User: The target is a nucleotidyltransferase domain protein from the Bacteroidota/Chlorobiota group.

Target sequence: MCLKQANKVKMSEETINKIRKFFKDKPVIKAYLFGSYARNQHDEKSDIDILVELDYSQKVGIEYIRMQIDLEELLNTKVDLVSAGGLSKYVKPYIDKDKVLIYERYN

Starting nanobody, numbered sequentially: QVQLQESGGGLVQPGGSLRLSCAASGFTFLILSERWYRQAPGEEREFVAFISVINGYTNYADSVKGRFTISRDNGKNTLYLQMNSLKPEDTAVYFCVAKDFFGRFSWGQGTQVTVSS

Folding the sequences together gives this model.
Amino acid sequence: MCLKQANKVKMSEETINKIRKFFKDKPVIKAYLFGSYARNQHDEKSDIDILVELDYSQKVGIEYIRMQIDLEELLNTKVDLVSAGGLSKYVKPYIDKDKVLIYERYN
Amino acid sequence: QVQLQESGGGLVQPGGSLRLSCAASGFTFLILSERWYRQAPGEEREFVAFISVINGYTNYADSVKGRFTISRDNGKNTLYLQMNSLKPEDTAVYFCVAKDFFGRFSWGQGTQVTVSS
Repeated sequence: MCLKQANKVKMSEETINKIRKFFKDKPVIKAYLFGSYARNQHDEKSDIDILVELDYSQKVGIEYIRMQIDLEELLNTKVDLVSAGGLSKYVKPYIDKDKVLIYERYN
Repeated sequence: QVQLQESGGGLVQPGGSLRLSCAASGFTFLILSERWYRQAPGEEREFVAFISVINGYTNYADSVKGRFTISRDNGKNTLYLQMNSLKPEDTAVYFCVAKDFFGRFSWGQGTQVTVSS
């Protein structure tokens, strides 16, 4: 938590805890914020950008799209849900630079 | 950066259809999601439709659900809005909007849609 990116996330702890509880029963190993929330450049209408490392030892299938739908309902805003496995090699370095860990299974 | 250019606007009678296009150029590999917004005279910009470039998820404003369809040709980096059953209330300037992986928004110049008898 002492890394330079984590100090400036302005998402409320209440909202972060909602996201953590949401992921506990999902095929997700880790989840991160990226984009405007990770850079503290969001406004009240901003999307929430979430990167997930999926647990492919489980049946993921349609659950991935279901999670995006359910997160939008939970958070009452637009959500961009991106799987780590879906990142191209050209995009991954940009995401890895700014991402902020918000959920990890068994932590 | 990403540059966006809309086309396909025009004058149409109530009940008619239009298809808007938005061509993206520049660093298009950075695009995470795209949207259409609209703005009627004297009004604030209003969300219309959303598409994720990553997983294809779409979402719509209640006022356009069932009448408008957002889609994307990833090979051409072109966003579309198919507008059916148009109403006078749909009259507005329509803007194509791209969001990149940094959370930055790029806006097109807008294209006028006028629904009038």

Expert: All structures and binding effects here are computed predictions rather than laboratory measurements.

User: Summarise the binding consequence of the Y57H+F101Q variant.

Expert: Greatly reduced predicted binding, with no reliable pose. The binder's CDR2 Tyr57 lies against target Gln68, Ile69 and Glu72, hydrogen-bonding to the last. Its CDR3 Phe101 sits among target Phe34, Leu87, Val91 and Ile95, a hydrophobic patch that probably suits glutamine poorly.

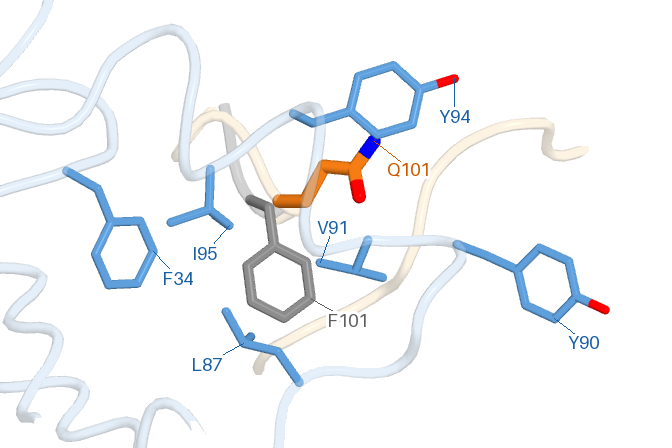
F101Q overlaid on the starting pose near target Phe34, Leu87 and Ile95, with the old side chain gray, the new orange and the target blue. Throughout, dashed lines are the polar contacts of just the one model drawn; the text counts only contacts that most of the models share.

User: Is Y57F+F101G a weaker or stronger partner?

Expert: Far weaker, the prediction suggests, and its placement is uncertain. The binder loses both the hydroxyl for target Glu72 and the ring filling the hydrophobic patch; either could matter.

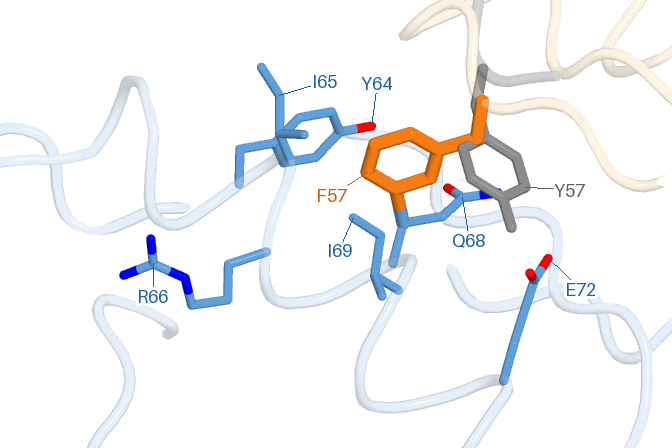
Y57F beside target Gln68, Ile69 and Glu72.

User: Identify the impact of S33N+Y57D on binding strength.

Expert: Predicted strength falls sharply, without a dependable pose. Asparagine may disturb the hydrogen bond from CDR1 Ser33 to target Asp80, while aspartate could repel target Glu72.

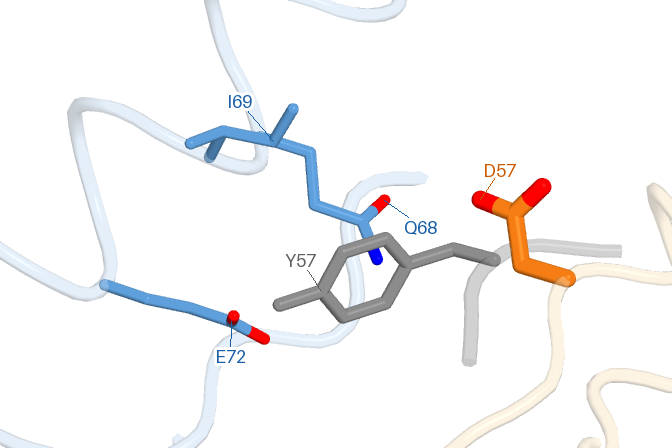
Y57D beside target Gln68, Ile69 and Glu72.

User: What does F50Y+K99Y do to binding?

Expert: It enhances predicted binding and becomes the running best. In CDR2, Phe50 only grazes the target, whereas Tyr50 hydrogen-bonds to target Gln68 and Asp80 and rests against Lys78. In CDR3, Lys99 forms salt bridges with target Asp47, Asp49 and Asp80; Tyr99 contacts all three and hydrogen-bonds to Asp49. Together, the tyrosines apparently outweigh losing those bridges and binder Leu30's contact with target Tyr94.

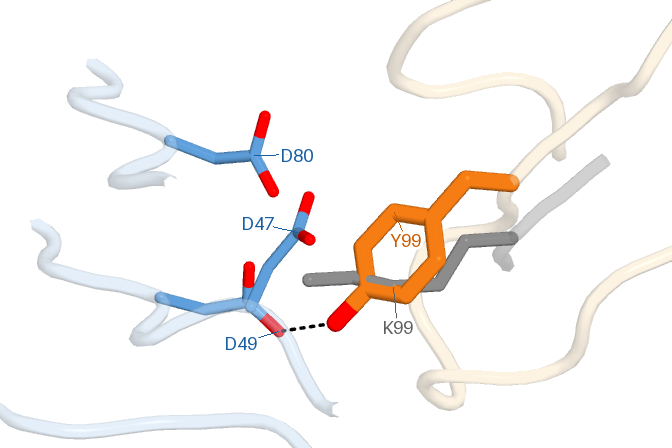
K99Y among target Asp47, Asp49 and Asp80.

User: Does S33T+R35W make a weaker or stronger partner?

Expert: Much weaker, by prediction, with no trustworthy pose. Binder Ser33 now only brushes the target, but Arg35 forms a salt bridge with target Asp47, which bulky, neutral tryptophan cannot reproduce.

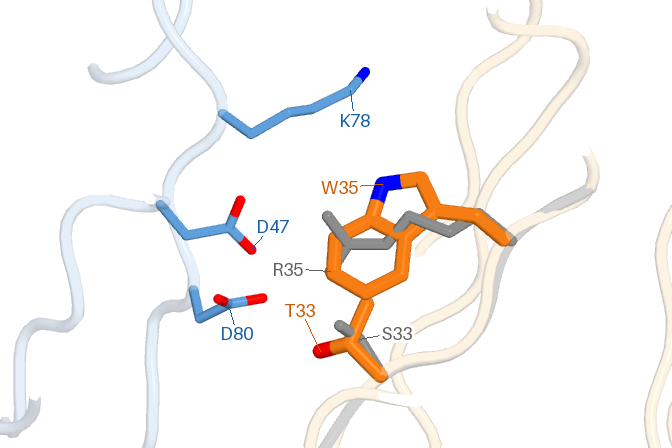
R35W+S33T overlaid on the earlier pose near target Asp47 and Asp80.

User: How does L32A+I54F affect binding strength?

Expert: Predicted strength decreases. CDR1 Leu32 nestles against target Phe34 and Asp80, while alanine scarcely reaches Asp80. In CDR2, Phe54 extends isoleucine's contact with target Val82 to Tyr64, Ser83 and Gly86. However, binder Tyr50 loses its hydrogen bond to Asp80 and Tyr99 its packing there, suggesting a looser fit around that aspartate.

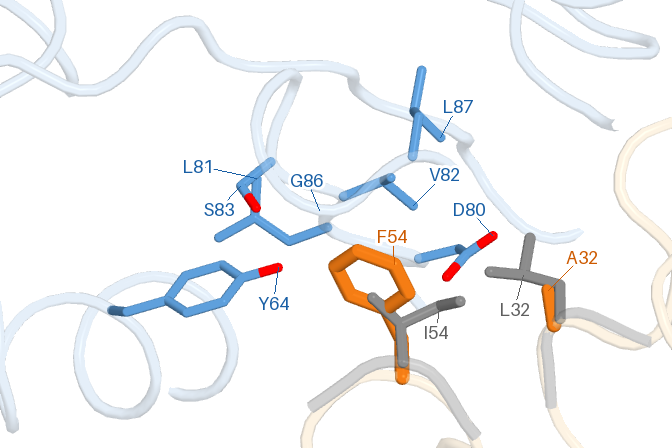
I54F+L32A near target Tyr64, Asp80 and Val82.

User: Summarise the consequence of L32Y+F101Y.

Expert: Heavily reduced predicted binding, and no settled pose. Tyrosine may be too large for binder Leu32's place beside target Phe34, or the hydroxyl at 101 may disturb the hydrophobic patch.

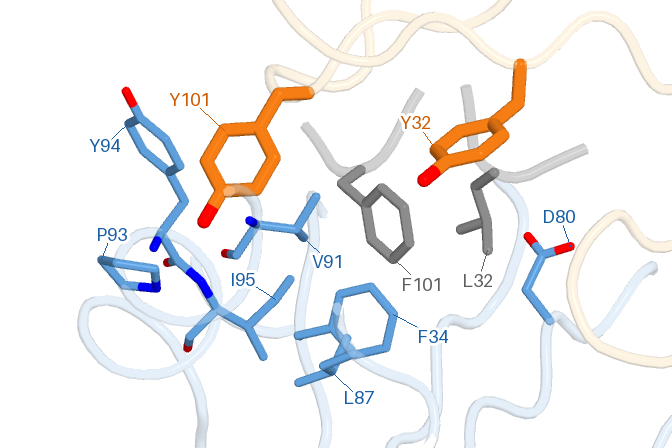
F101Y+L32Y overlaid on the earlier pose near target Phe34, Asp80 and Val91.

User: Is Y50F+Y57F weaker or stronger?

Expert: Far weaker in the model, which cannot place it reliably. The binder loses just two hydroxyls, so their hydrogen bonds to target Gln68, Asp80 and Glu72 probably matter, though their separate contributions are unknown.

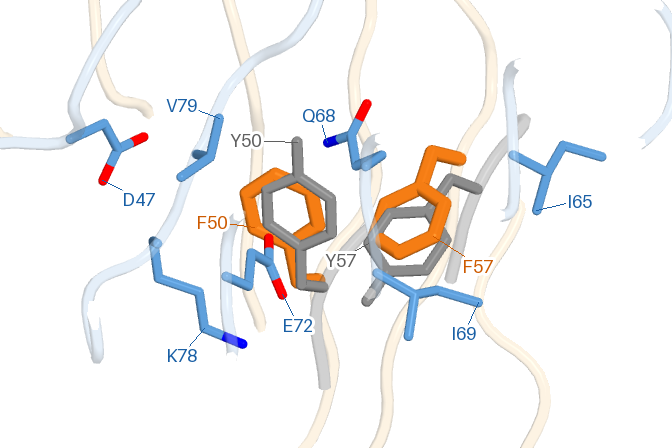
Y57F+Y50F near target Gln68, Glu72 and Lys78.

User: Identify the impact of L32G+Y57M+N59Y.

Expert: Expected strength drops steeply, leaving the pose uncertain. Glycine removes binder Leu32's packing, methionine cannot copy Tyr57's bond to target Glu72, and tyrosine displaces CDR2 Asn59, which hydrogen-bonds to target Lys78.

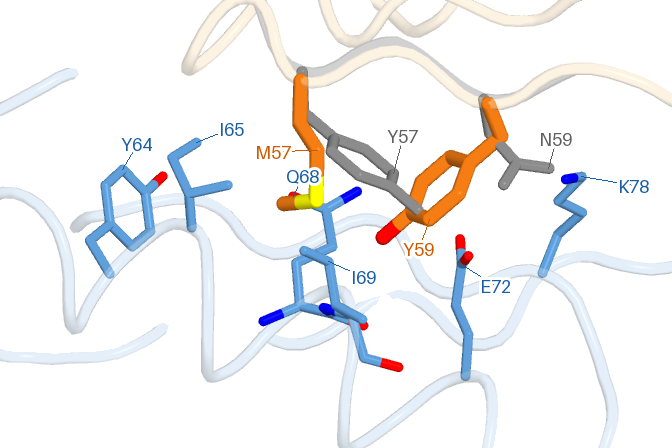
Y57M+N59Y overlaid on the earlier pose near target Glu72 and Lys78.

User: What follows for binding from Y50A+Y99F?

Expert: Much poorer predicted binding, without a credible pose. Alanine strips away binder Tyr50's ring and hydrogen bonds, and Phe99 would offer the target's three aspartates no hydroxyl.

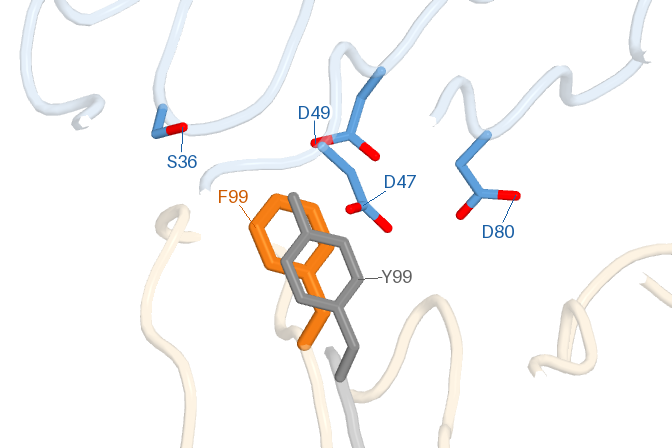
Y99F among target Asp47, Asp49 and Asp80.

User: Is L32G+Y99Q+F102S a weaker or stronger partner?

Expert: Much weaker, as modelled, with no clear placement. All three binder side chains shrink, probably sacrificing Leu32's packing against target Phe34, Tyr99's against the aspartates and CDR3 Phe102's against Tyr94.

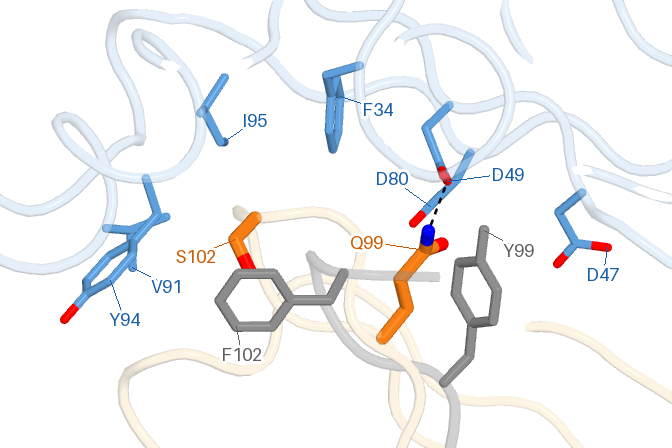
Y99Q+F102S near target Asp49, Asp80 and Tyr94.

User: What is the impact of L32Y+N55M?

Expert: Computed strength falls greatly, and no reliable pose emerges. CDR2 Asn55 touches target Tyr64 and Ile65 and hydrogen-bonds to Gln68 and the Leu81 backbone, bonds methionine is ill-equipped to make. Binder Tyr32 may also crowd the interface.

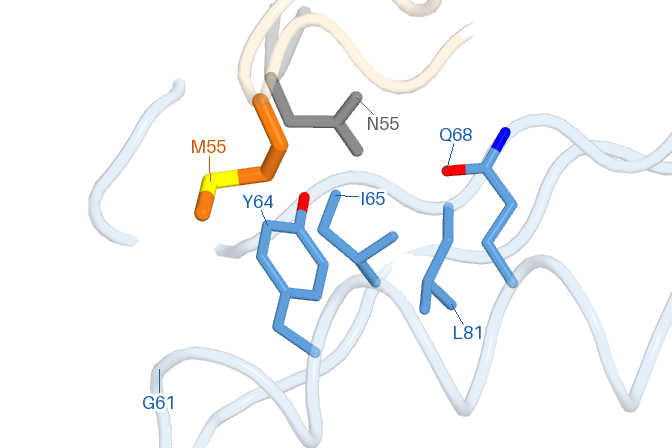
N55M overlaid on the earlier pose near target Tyr64, Gln68 and Leu81.

User: Summarise the binding consequence of L30F+F101Y+F102L.

Expert: Enhanced predicted binding, making this the running best. CDR1 Leu30 has no lasting contact, but Phe30 reaches target Val91 and Tyr94, plausibly explaining the gain. Binder Tyr101 keeps phenylalanine's hydrophobic contacts, and Leu102 retains both the packing against target Tyr94 and a backbone hydrogen bond to Arg39. With Tyr101 accommodated here, Tyr32 looks the likelier problem in L32Y+F101Y.

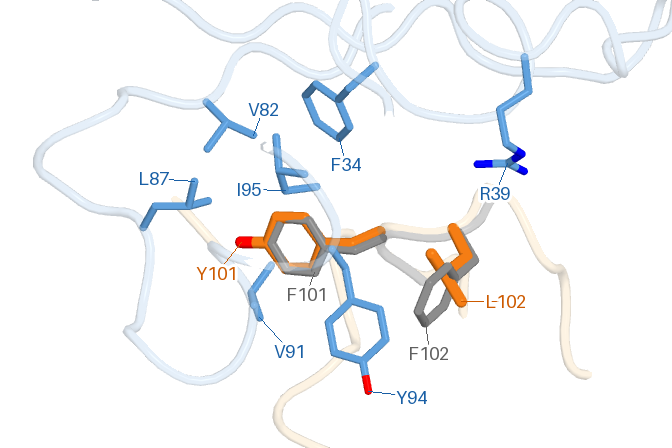
F101Y+F102L near target Phe34, Arg39, Val91 and Tyr94.

User: Is L32A+Y50R+Y57V weaker or stronger?

Expert: Weaker, the model indicates. Binder Arg50 gains salt bridges to target Asp47, Glu72 and Asp80, but loses tyrosine's bond to Gln68. Binder Val57 touches only Gln68, and Ala32 loses target Phe34. Binder Asn59 switches from target Lys78 to Glu72, while Tyr99 and Tyr101 each lose a contact. The added charge pairing apparently cannot offset the lost packing.

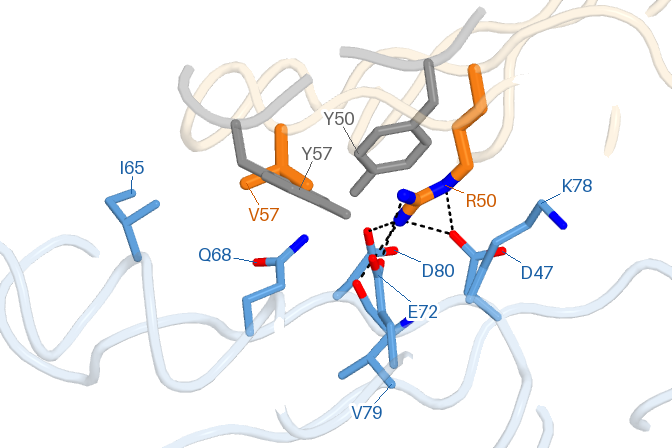
Y50R+Y57V near target Asp47, Gln68, Glu72 and Asp80.

User: Identify the impact of Y50F+N55G+Y57F.

Expert: Predicted strength decreases sharply, with the pose unresolved. The binder again loses both CDR2 hydroxyls, along with Asn55's side chain, probably leaving target Gln68, Glu72 and Asp80 short of hydrogen-bond partners.

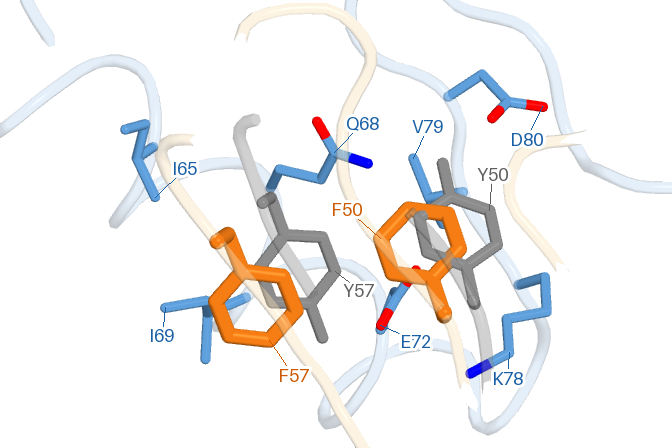
Y57F+Y50F overlaid on the earlier pose near target Gln68, Glu72 and Asp80.

User: What does I54V+G103S mean for binding?

Expert: Improved predicted binding, so it becomes the running best. Binder position 54 only skims the target with either residue. CDR3 Gly103 makes no consistent contact, whereas Ser103 lies against target Gly35 and Ser36 and hydrogen-bonds to the Ser36 backbone and Asp49. Binder Ser33 also regains its bond to target Asp80. The small hydroxyl at 103 is the likelier contributor, though it is not tested alone.

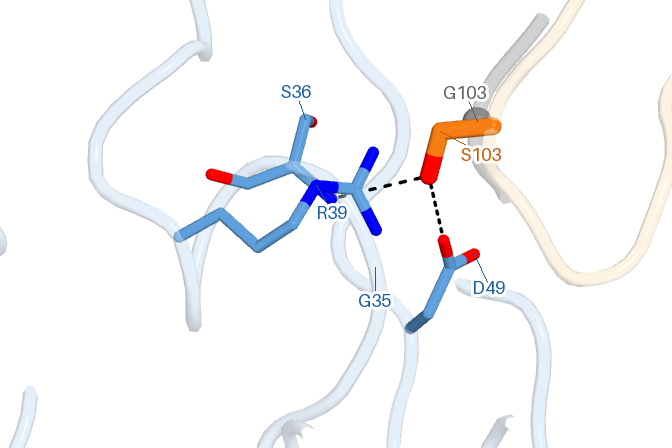
G103S beside target Gly35, Ser36 and Asp49.

User: Is F30I+N55L a weaker or stronger partner?

Expert: Far weaker, according to the prediction. Binder Ile30 keeps target Tyr94 but loses Val91, and Leu55 keeps Tyr64 but loses Ile65 and the bond to Gln68. Hydrogen bonds from binder Ser33 to target Asp80 and binder Tyr50 to Gln68 also disappear, suggesting the disruption spreads.

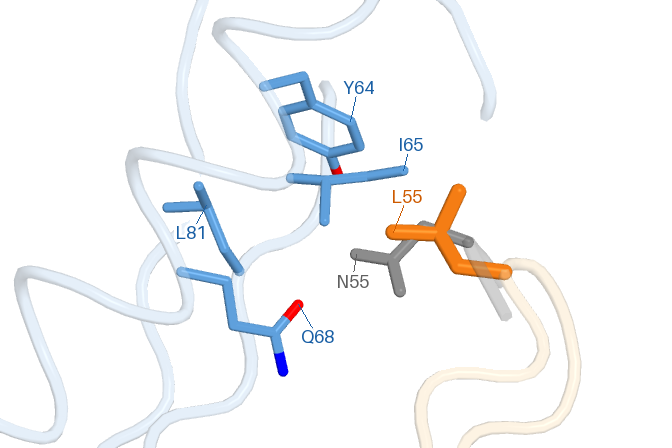
N55L near target Tyr64, Ile65 and Gln68.

User: How does Y57E+S103V change binding strength?

Expert: Modelled strength falls steeply, with no dependable pose. Binder Glu57 would put negative charge beside target Glu72, and Val103 lacks serine's hydroxyl for target Ser36 and Asp49.

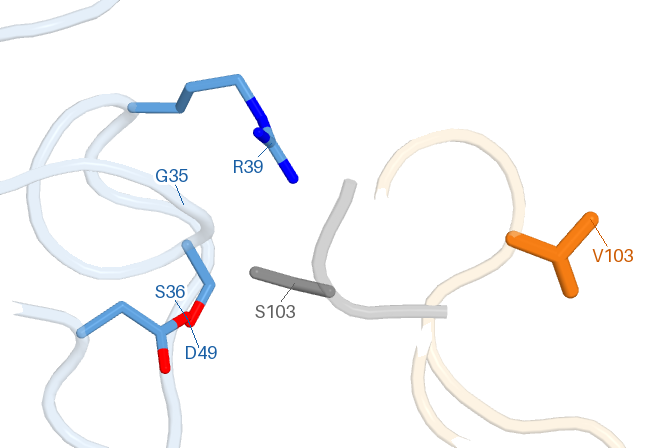
S103V overlaid on the earlier pose near target Gly35, Ser36 and Asp49.

User: Which design is best overall?

Expert: The one carrying L30F+F50Y+I54V+K99Y+F101Y+F102L+G103S, predicted to bind far better than the start, with a confidently modelled interface.

Final sequence: QVQLQESGGGLVQPGGSLRLSCAASGFTFFILSERWYRQAPGEEREFVAYISVVNGYTNYADSVKGRFTISRDNGKNTLYLQMNSLKPEDTAVYFCVAYDYLSRFSWGQGTQVTVSS

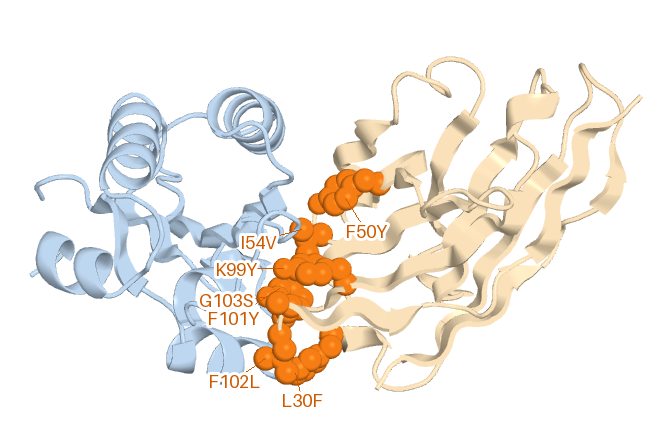
The final complex, with the target pale blue, the binder pale orange and changed side chains as orange spheres.

User: What does this target want from a binder?

Expert: The predictions favor hydroxyls around its acidic residues: binder Tyr50, Tyr99, Ser33 and Ser103 engage target Asp49 or Asp80, and Tyr57 engages Glu72. Binder Arg35 pairs with target Asp47, while the amides of Asn55 and Asn59 serve target Gln68 and Lys78.

They also favor covering the target's hydrophobic surface, with aromatic rings at binder positions 30 and 101, leucine at 32, and leucine or phenylalanine at 102.

They disfavor enlarging or shrinking binder Leu32, replacing Tyr57 or Asn55, and removing hydroxyls at 50, 99 or 103. Every variant combines replacements, so these preferences for individual positions remain inferences.